# Nanobody changes at a loop-rich surface of ClpP1

A glycine, in a loop just past the end of a helix, was the most distinctive residue of the site: with no side chain, it left the backbone open to approach. The target was ATP-dependent Clp protease proteolytic subunit 1 (ClpP1) from Mesorhizobium japonicum, and the binder was a nanobody.

Target sequence: MSGLASLVPMVIEQSSRGERAFDIFSRLLRERIIFINGEINDDVSALVCAQLLSLESDNPDKEISLYINSPGGVVTSGFAIYDTMQYVSCPVSTVCMGFAASMGSFLLMAGTPGRRIALPNATILLHQPLGGFQGQASDIQRHAERIGKTKQRMAELYAQHCGRSYEEVERTLDRDHFMTAREAQTWGIVDHVFDTRKKAA

Starting nanobody: EVQLVESGGGVVQPGGSLRLSCAASGSIADFYLMYWYRQAAGIERELIATIRFDGITSYVDSVKGRFTISRDNSENTMYLQMNSLRAEDTGLYYCAAKLVRGKHLVDYWGQGTLVTVSS

This is the structural model for those sequences.
């Protein structure tokens, strides 16, 4: 059964020592490019965090590029990626291709200052975390407090990264507002809107 | 170390205008974010205006339409033009900047310049 192989094309790299085959994502990872496509869950988080740490180990000073097309997902999984992005010594650029919402927009804005990018037709949505819990009824107050603290922390981080007051961030997160790439730049989610990839010198 | 020095404060009548300056000891072309805070007696500092490295500005509601933040990279100076001043605009005005150091932002603050709006 080769269903997984048929979904991930192989590429061949030529070198002085011959040819090597890689799946396309492994080949791009060698270029220090990480993708977050689709919902963010614990498996995605574990993979992305491992990729960040691995690339840091290879070169602690060289930029890592994080390409995001995501509606968001599990808040704790998103925070794991966020914290690892801050933790590694490498600059981490972020690029929104297509869509970044909820935890996706959160990670987009968390890129290294000056290196947060949206492609011209990207759509960005700031969205407050949705609360939920499982457990005994006696734990309802503790779960509500936890959700509230998470909402507060996210708003603080948006304010810090976007250069906006906490109060303005809270108002923006209370309602679904879709932003174009230019609107997201103006609001402070991204630093640039690029139609062509910039090469490092 | 970056140094920020405010000037242009003073006493002005309600409805009047002042222009504050924030001179930097180094090039402001590399500043990621520059901004003005104000502090009335006994109150915490309030962010009032922000200008980004790309020239995009933002203002709190209380000063929108009356205040204009700008920067002049050739003079290494940021400005706050304050028009239609009100008594509640009285306070100590601080300039501040964030610079990129590695992958983090580092804050620098001025000492403040006093603005008094009184009749």
């Amino acid at each position: 059964m080769s269903g997984l192989a048929s979904l991930v094309p192989m590429v061949i790299e030529q070198s002085s020592r011959g040819e090597r085959a890689f799946d396309i994502f492994s080949r791009l990872l060698r270029e220090r490019i990480i993708f977050i496509n689709g919902e963010i869950n614990d498996d995605v988080s574990a993979l992305v965090c491992a990729q960040l740490l691995s690339l840091e180990s290879d070169n602690p000073d060289k930029e890592i590029s994080l390409y995001i097309n995501s509606p968001g997902g599990v808040v704790t999984s998103g925070f794991a990626i966020y914290d690892t992005m801050q933790y590694v010594s490498c600059p981490v650029s972020t690029v929104c291709m297509g869509f970044a919402a909820s935890m996706g927009s959160f990670l987009l804005m968390a890129g290294t200052p000056g290196r947060r990018i949206a492609l011209p037709n990207a759509t960005i949505l700031l969205h407050q975390p949705l609360g939920g819990f499982q457990g005994q009824a006696s734990d309802i107050q503790r779960h509500a407090e936890r959700i509230g603290k998470t909402k507060q922390r996210m708003a603080e981080l948006y304010a810090q990264h976007c250069g906006r007051s906490y109060e303005e961030v809270e108002r923006t997160l209370d309602r679904d507002h879709f932003m174009t790439a230019r609107e997201a730049q103006t609001w402070g989610i991204v630093d640039h809107v690029f139609d062509t990839r910039k090469k490092a010198a | 170390e970056v140094q920020l020095v405010e000037s242009g404060g003073g006493v002005v009548q309600p409805g009047g205008s002042l222009r504050l300056s924030c001179a930097a000891s180094g090039s402001i072309a590399d500043f990621y974010l520059m901004y003005w805070y104000r502090q009335a007696a006994g109150i915490e500092r309030e962010l009032i205006a922000t200008i980004r490295f790309d020239g995009i500005t933002s203002y709190v509601d209380s000063v929108k339409g009356r205040f204009t933040i700008s920067r002049d990279n050739s003079e290494n100076t940021m400005y706050l033009q304050m028009n239609s001043l009100r008594a509640e605009d009285t306070g100590l005005y601080y300039c501040a900047a964030k610079l990129v150091r590695g992958k983090h932002l580092v804050d620098y603050w001025g000492q403040g310049t006093l603005v008094t709006v009184s009749s």

All structures and binding outcomes here were computed, not measured. Numbering ran sequentially along each chain rather than by an antibody scheme. Each step was compared with the parent sequence, the best design up to that point.

## Step 1: K103I

Lys103, in the binder's CDR3 loop, hydrogen-bonded to the backbone of target Met85, Val88 and Cys90 and lay against Ser89 and Cys90. With isoleucine there, the design was predicted to bind far more weakly, and lysine was retained. No reliable complex was modelled, probably because a hydrocarbon side chain cannot donate hydrogen bonds to backbone carbonyls as lysine's amine can.

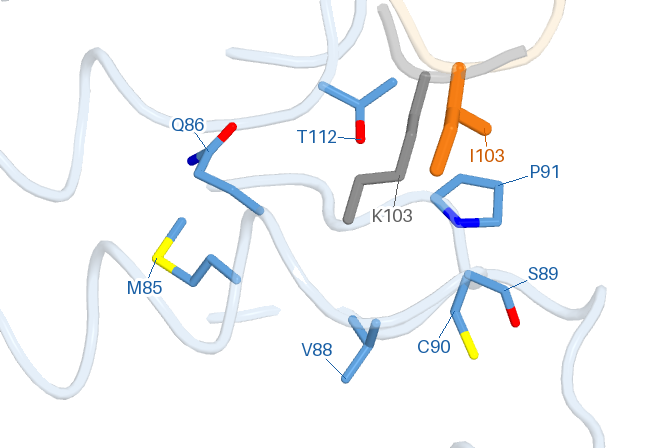
K103I near target Met85, Val88, Ser89 and Cys90, with the old side chain gray, the new one orange and target residues blue. Each close-up shows one of several predicted models, with close polar atoms joined by dashes; the discussion ignores those that don't recur across predictions.

## Step 2: I56S and D107S

Binder Ile56 in CDR2 rested on target Gln185 and Thr186, while Asp107 in CDR3 had no consistent partner. The design with serine at both positions scored above the parent sequence and replaced it.

Ser56 still touched Thr186, and Ser107 made no steady contact. Binder Thr50 gained a hydrogen bond to the target's Gly163 backbone, and binder Arg52 moved from the backbone of Gln185 and Val190 to that of Cys162. A closer fit around Gly163 may have helped, but neither change could be credited alone.

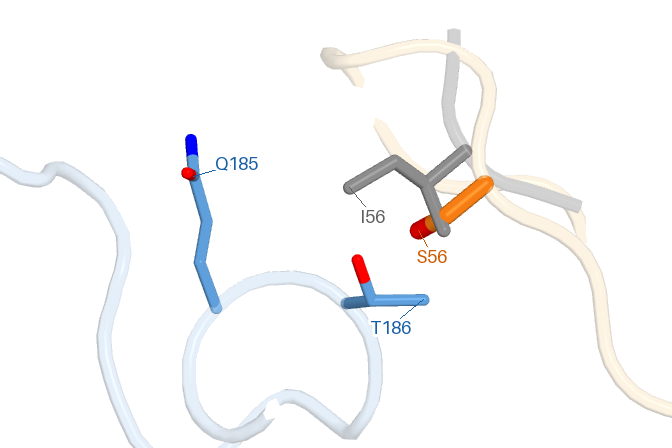
I56S beside target Gln185 and Thr186.

## Step 3: L33F

Leu33 in the binder's CDR1 only grazed target Gly163. The phenylalanine variant was predicted to bind more tightly and was carried forward. Its ring lay across target His161, Cys162 and Gly163, and binder framework residue Leu47 gained contact with Ser165. A broad, flat ring probably covered the exposed backbone better than leucine had.

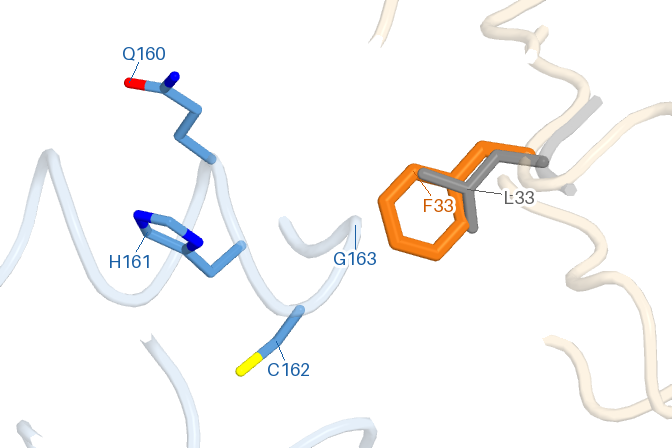
L33F with target Gln160, His161, Cys162 and Gly163.

## Step 4: S58K

Binder Ser58 in CDR2 made glancing contact with target Gly163, Arg164 and Glu168. Lysine at this position scored far below the parent sequence and was discarded. It formed a salt bridge with Glu168 but brought its positive charge close to Arg164, and binder Thr50 lost its hold on Gly163. Repulsion and disruption of the loop contacts likely outweighed the new ion pair.

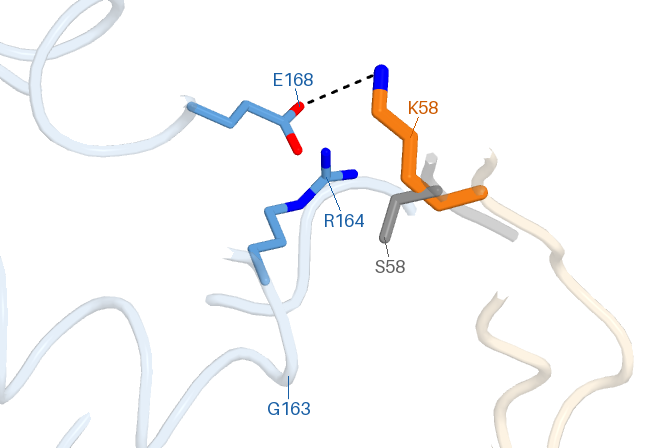
S58K with target Gly163, Arg164 and Glu168.

## Step 5: H104Q

His104 in the binder's CDR3 brushed target Gln86. The glutamine variant probably scored below the parent sequence and was not kept. Gln104 had no steady contact, and binder Thr50 stopped packing against Gly163, while binder Arg52 and Asp54 gained hydrogen bonds to the target's Trp187 backbone and Gln185, respectively. These mixed shifts offered no clear explanation.

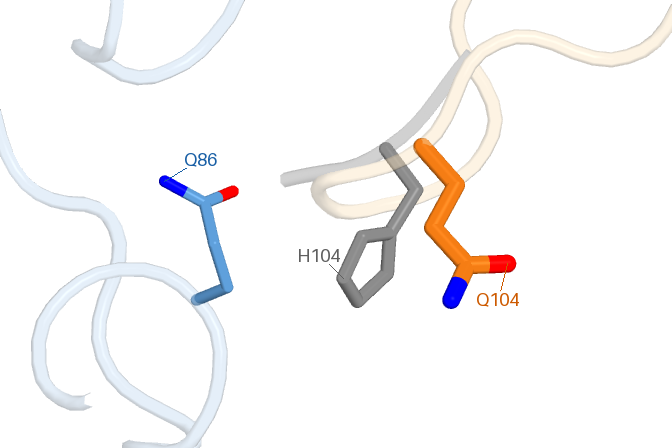
H104Q beside target Gln86.

## Step 6: Y32M

Binder Tyr32 in CDR1 packed against target Pro113 and Asp191 and hydrogen-bonded to Arg116 and Asp191. With methionine instead, the nanobody was predicted to bind much more weakly, so tyrosine stayed. The variant could not be placed on the target with confidence, plausibly because methionine offered neither a ring for the proline nor a hydroxyl for the charged pair.

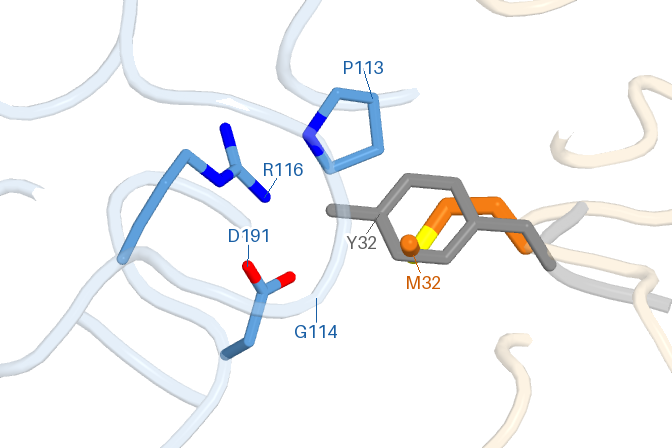
Y32M with target Pro113, Gly114, Arg116 and Asp191.

## Step 7: Y32I and S56G

Isoleucine replaced binder Tyr32, the partner of target Pro113, Arg116 and Asp191, and glycine replaced binder Ser56, which by now both touched Thr186 and hydrogen-bonded to its backbone. The pair scored far below the parent sequence and was dropped. No dependable binding arrangement emerged. Step 6 suggested the missing tyrosine as the cause, although this step alone could not separate the changes.

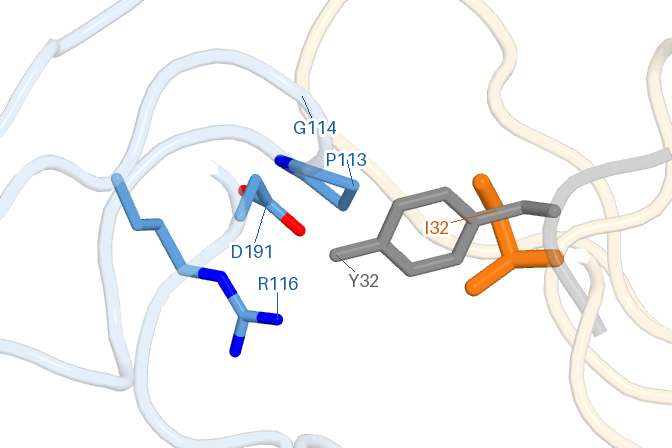
Y32I with target Pro113, Gly114, Arg116 and Asp191.

## Step 8: S56G

Binder Ser56 alone became glycine, removing the side chain that met target Thr186. The design scored about level with the parent sequence, which was retained. Gly56 made no steady contact, and binder Arg52 shifted from the target's Cys162 backbone to that of Val190. The serine's contacts thus appeared dispensable, pointing to Y32I as the main cause of the loss in step 7.

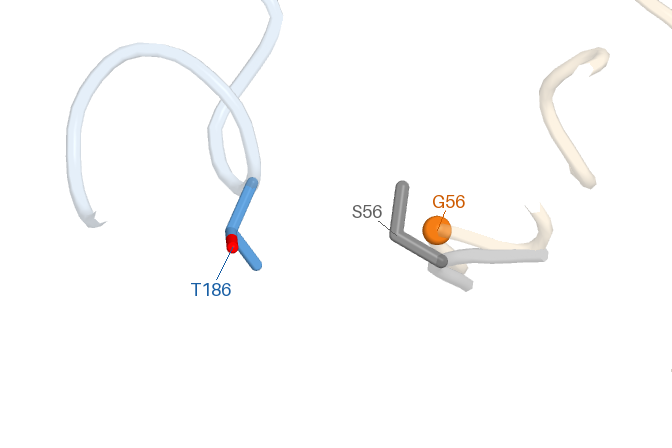
S56G beside target Thr186.

## Step 9: T50L

Thr50 in the binder's CDR2 sat against target Gly163 and hydrogen-bonded to its backbone. The leucine variant was predicted to bind far more weakly and was set aside. Leu50 preserved the packing but not the hydrogen bond. Binder Ser58 gained hydrogen bonds to target Arg164 and Glu168, which apparently could not make up for the lost hydroxyl or the added bulk.

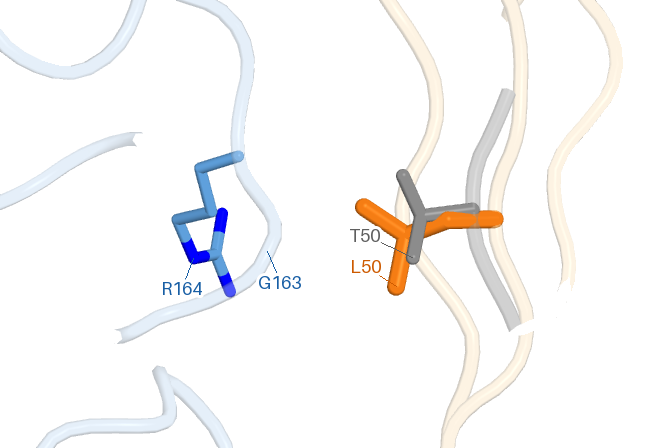
T50L with target Gly163 and Arg164.

## Step 10: F33S and F53L

Binder Phe33 covered target His161 through Gly163, and Phe53 in CDR2 leaned on target Asp191. Changed to serine and leucine, respectively, they gave a design that scored below the parent sequence, so both rings were kept. Neither new residue held a steady contact, although binder Lys103 gained a hydrogen bond to the Gln86 backbone. Lost aromatic packing was the likely cost, with each position's share unresolved.

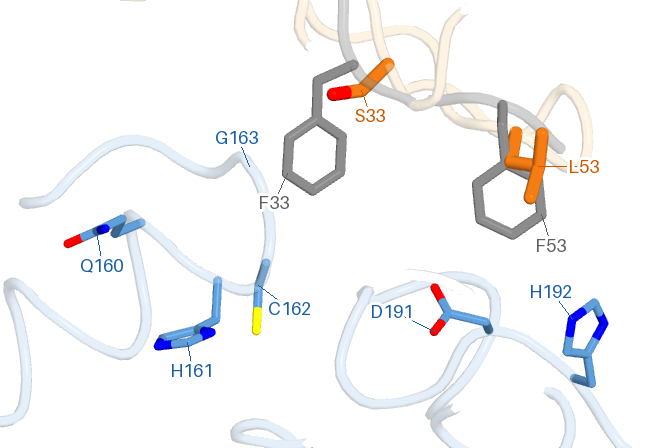
F33S and F53L with target His161, Cys162, Gly163, Asp191 and His192.

## Step 11: F33T

Threonine replaced binder Phe33, the ring over target His161, Cys162 and Gly163. Predicted binding was far weaker, and the change was rejected. The complex could not be modelled reliably. Losing the ring probably contributed, but size alone was no explanation, since the design with the smaller serine had suffered less. Threonine's branching near the backbone may also have fitted poorly.

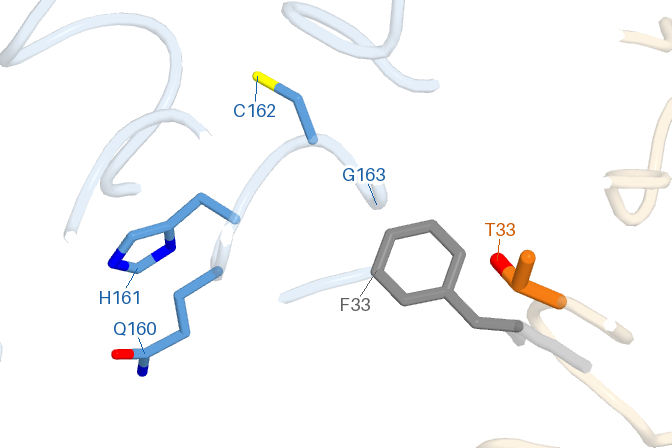
F33T with target Gln160, His161, Cys162 and Gly163.

## Step 12: Y32K

Binder Tyr32, which contacted target Pro113, Arg116 and Asp191, became lysine. The variant scored far below the parent sequence and was discarded. It had no convincing position on the target. Lysine might in principle have paired with Asp191, but like methionine and isoleucine it lacked the ring and hydroxyl, and Arg116 may have repelled it.

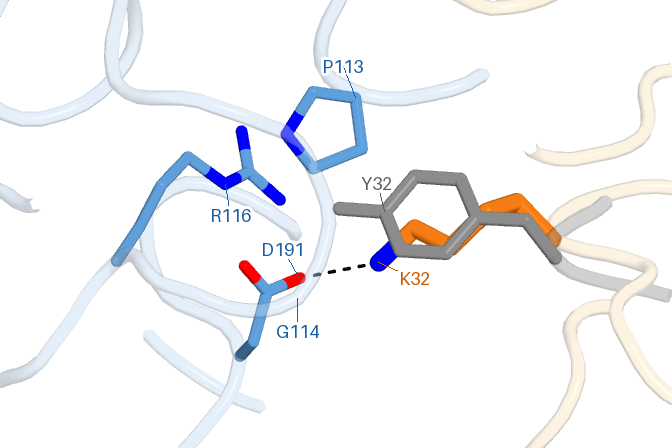
Y32K with target Pro113, Gly114, Arg116 and Asp191.

## Step 13: D54Q

Asp54 in the binder's CDR2 lightly touched target Gln185. With glutamine there, the nanobody was predicted to bind more tightly and became the parent sequence. Gln54 likewise only skimmed Gln185, so the contacts did not explain the gain. Removing a negative charge on the loop that also met target Asp191 was one possible reason.

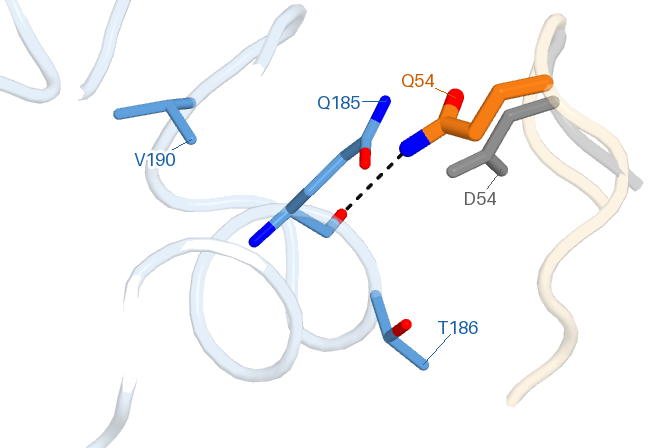
D54Q with target Gln185, Thr186 and Val190.

## Step 14: L99T

Leu99 in the binder's CDR3 had no lasting contact with the target. Threonine left predicted binding essentially unchanged, and the parent sequence stood. Thr99 also stayed off the target, which probably explained the tolerance. Some packing elsewhere, including that of binder Phe33 against target His161, was lost without evident cost.

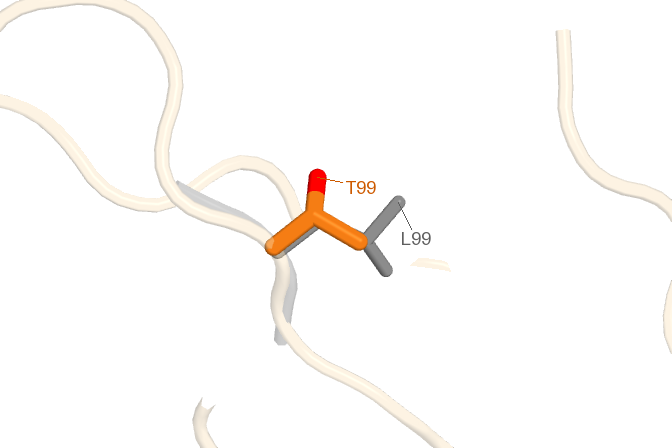
L99T, with no target residue near enough to be drawn.

## The resulting design

The best design came from step 13 and carried L33F, D54Q, I56S and D107S. It scored far above the starting nanobody, and its interface was predicted with confidence.

Final nanobody: EVQLVESGGGVVQPGGSLRLSCAASGSIADFYFMYWYRQAAGIERELIATIRFQGSTSYVDSVKGRFTISRDNSENTMYLQMNSLRAEDTGLYYCAAKLVRGKHLVSYWGQGTLVTVSS

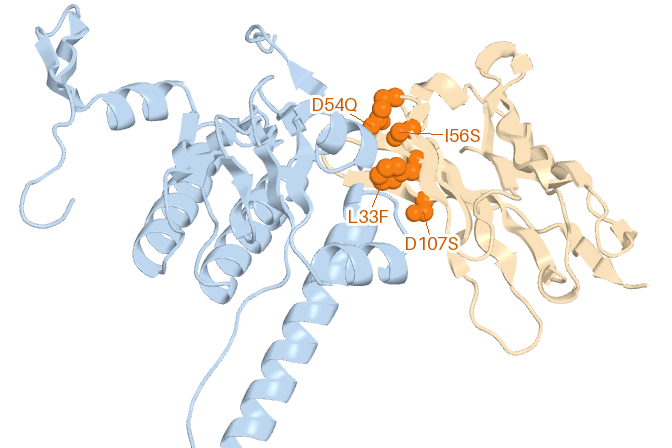
The whole final complex, with the target pale blue, the binder pale orange and the side chains that differ from the start as orange spheres.

## What the predictions favored

The predictions favored a binder that engaged the target's exposed backbone. On the binder, this meant lysine at 103, bonding to target Met85, Val88 and Cys90; a compact hydroxyl-bearing threonine at 50, bonding to Gly163; and a flat aromatic ring at 33, covering His161 through Gly163. Tyrosine at 32 supplied another anchor at target Pro113, Arg116 and Asp191, where no tested substitute came close.

The binder's periphery allowed more latitude. Position 56 accepted serine or glycine, 99 accepted leucine or threonine, and 54 did better with neutral glutamine than with aspartate. The predictions disfavored trading the hydrogen-bonding side chains at 32, 50 or 103 for hydrophobic ones, putting a small polar residue at 33, and placing lysine at 58 beside target Arg164, even with a salt bridge available.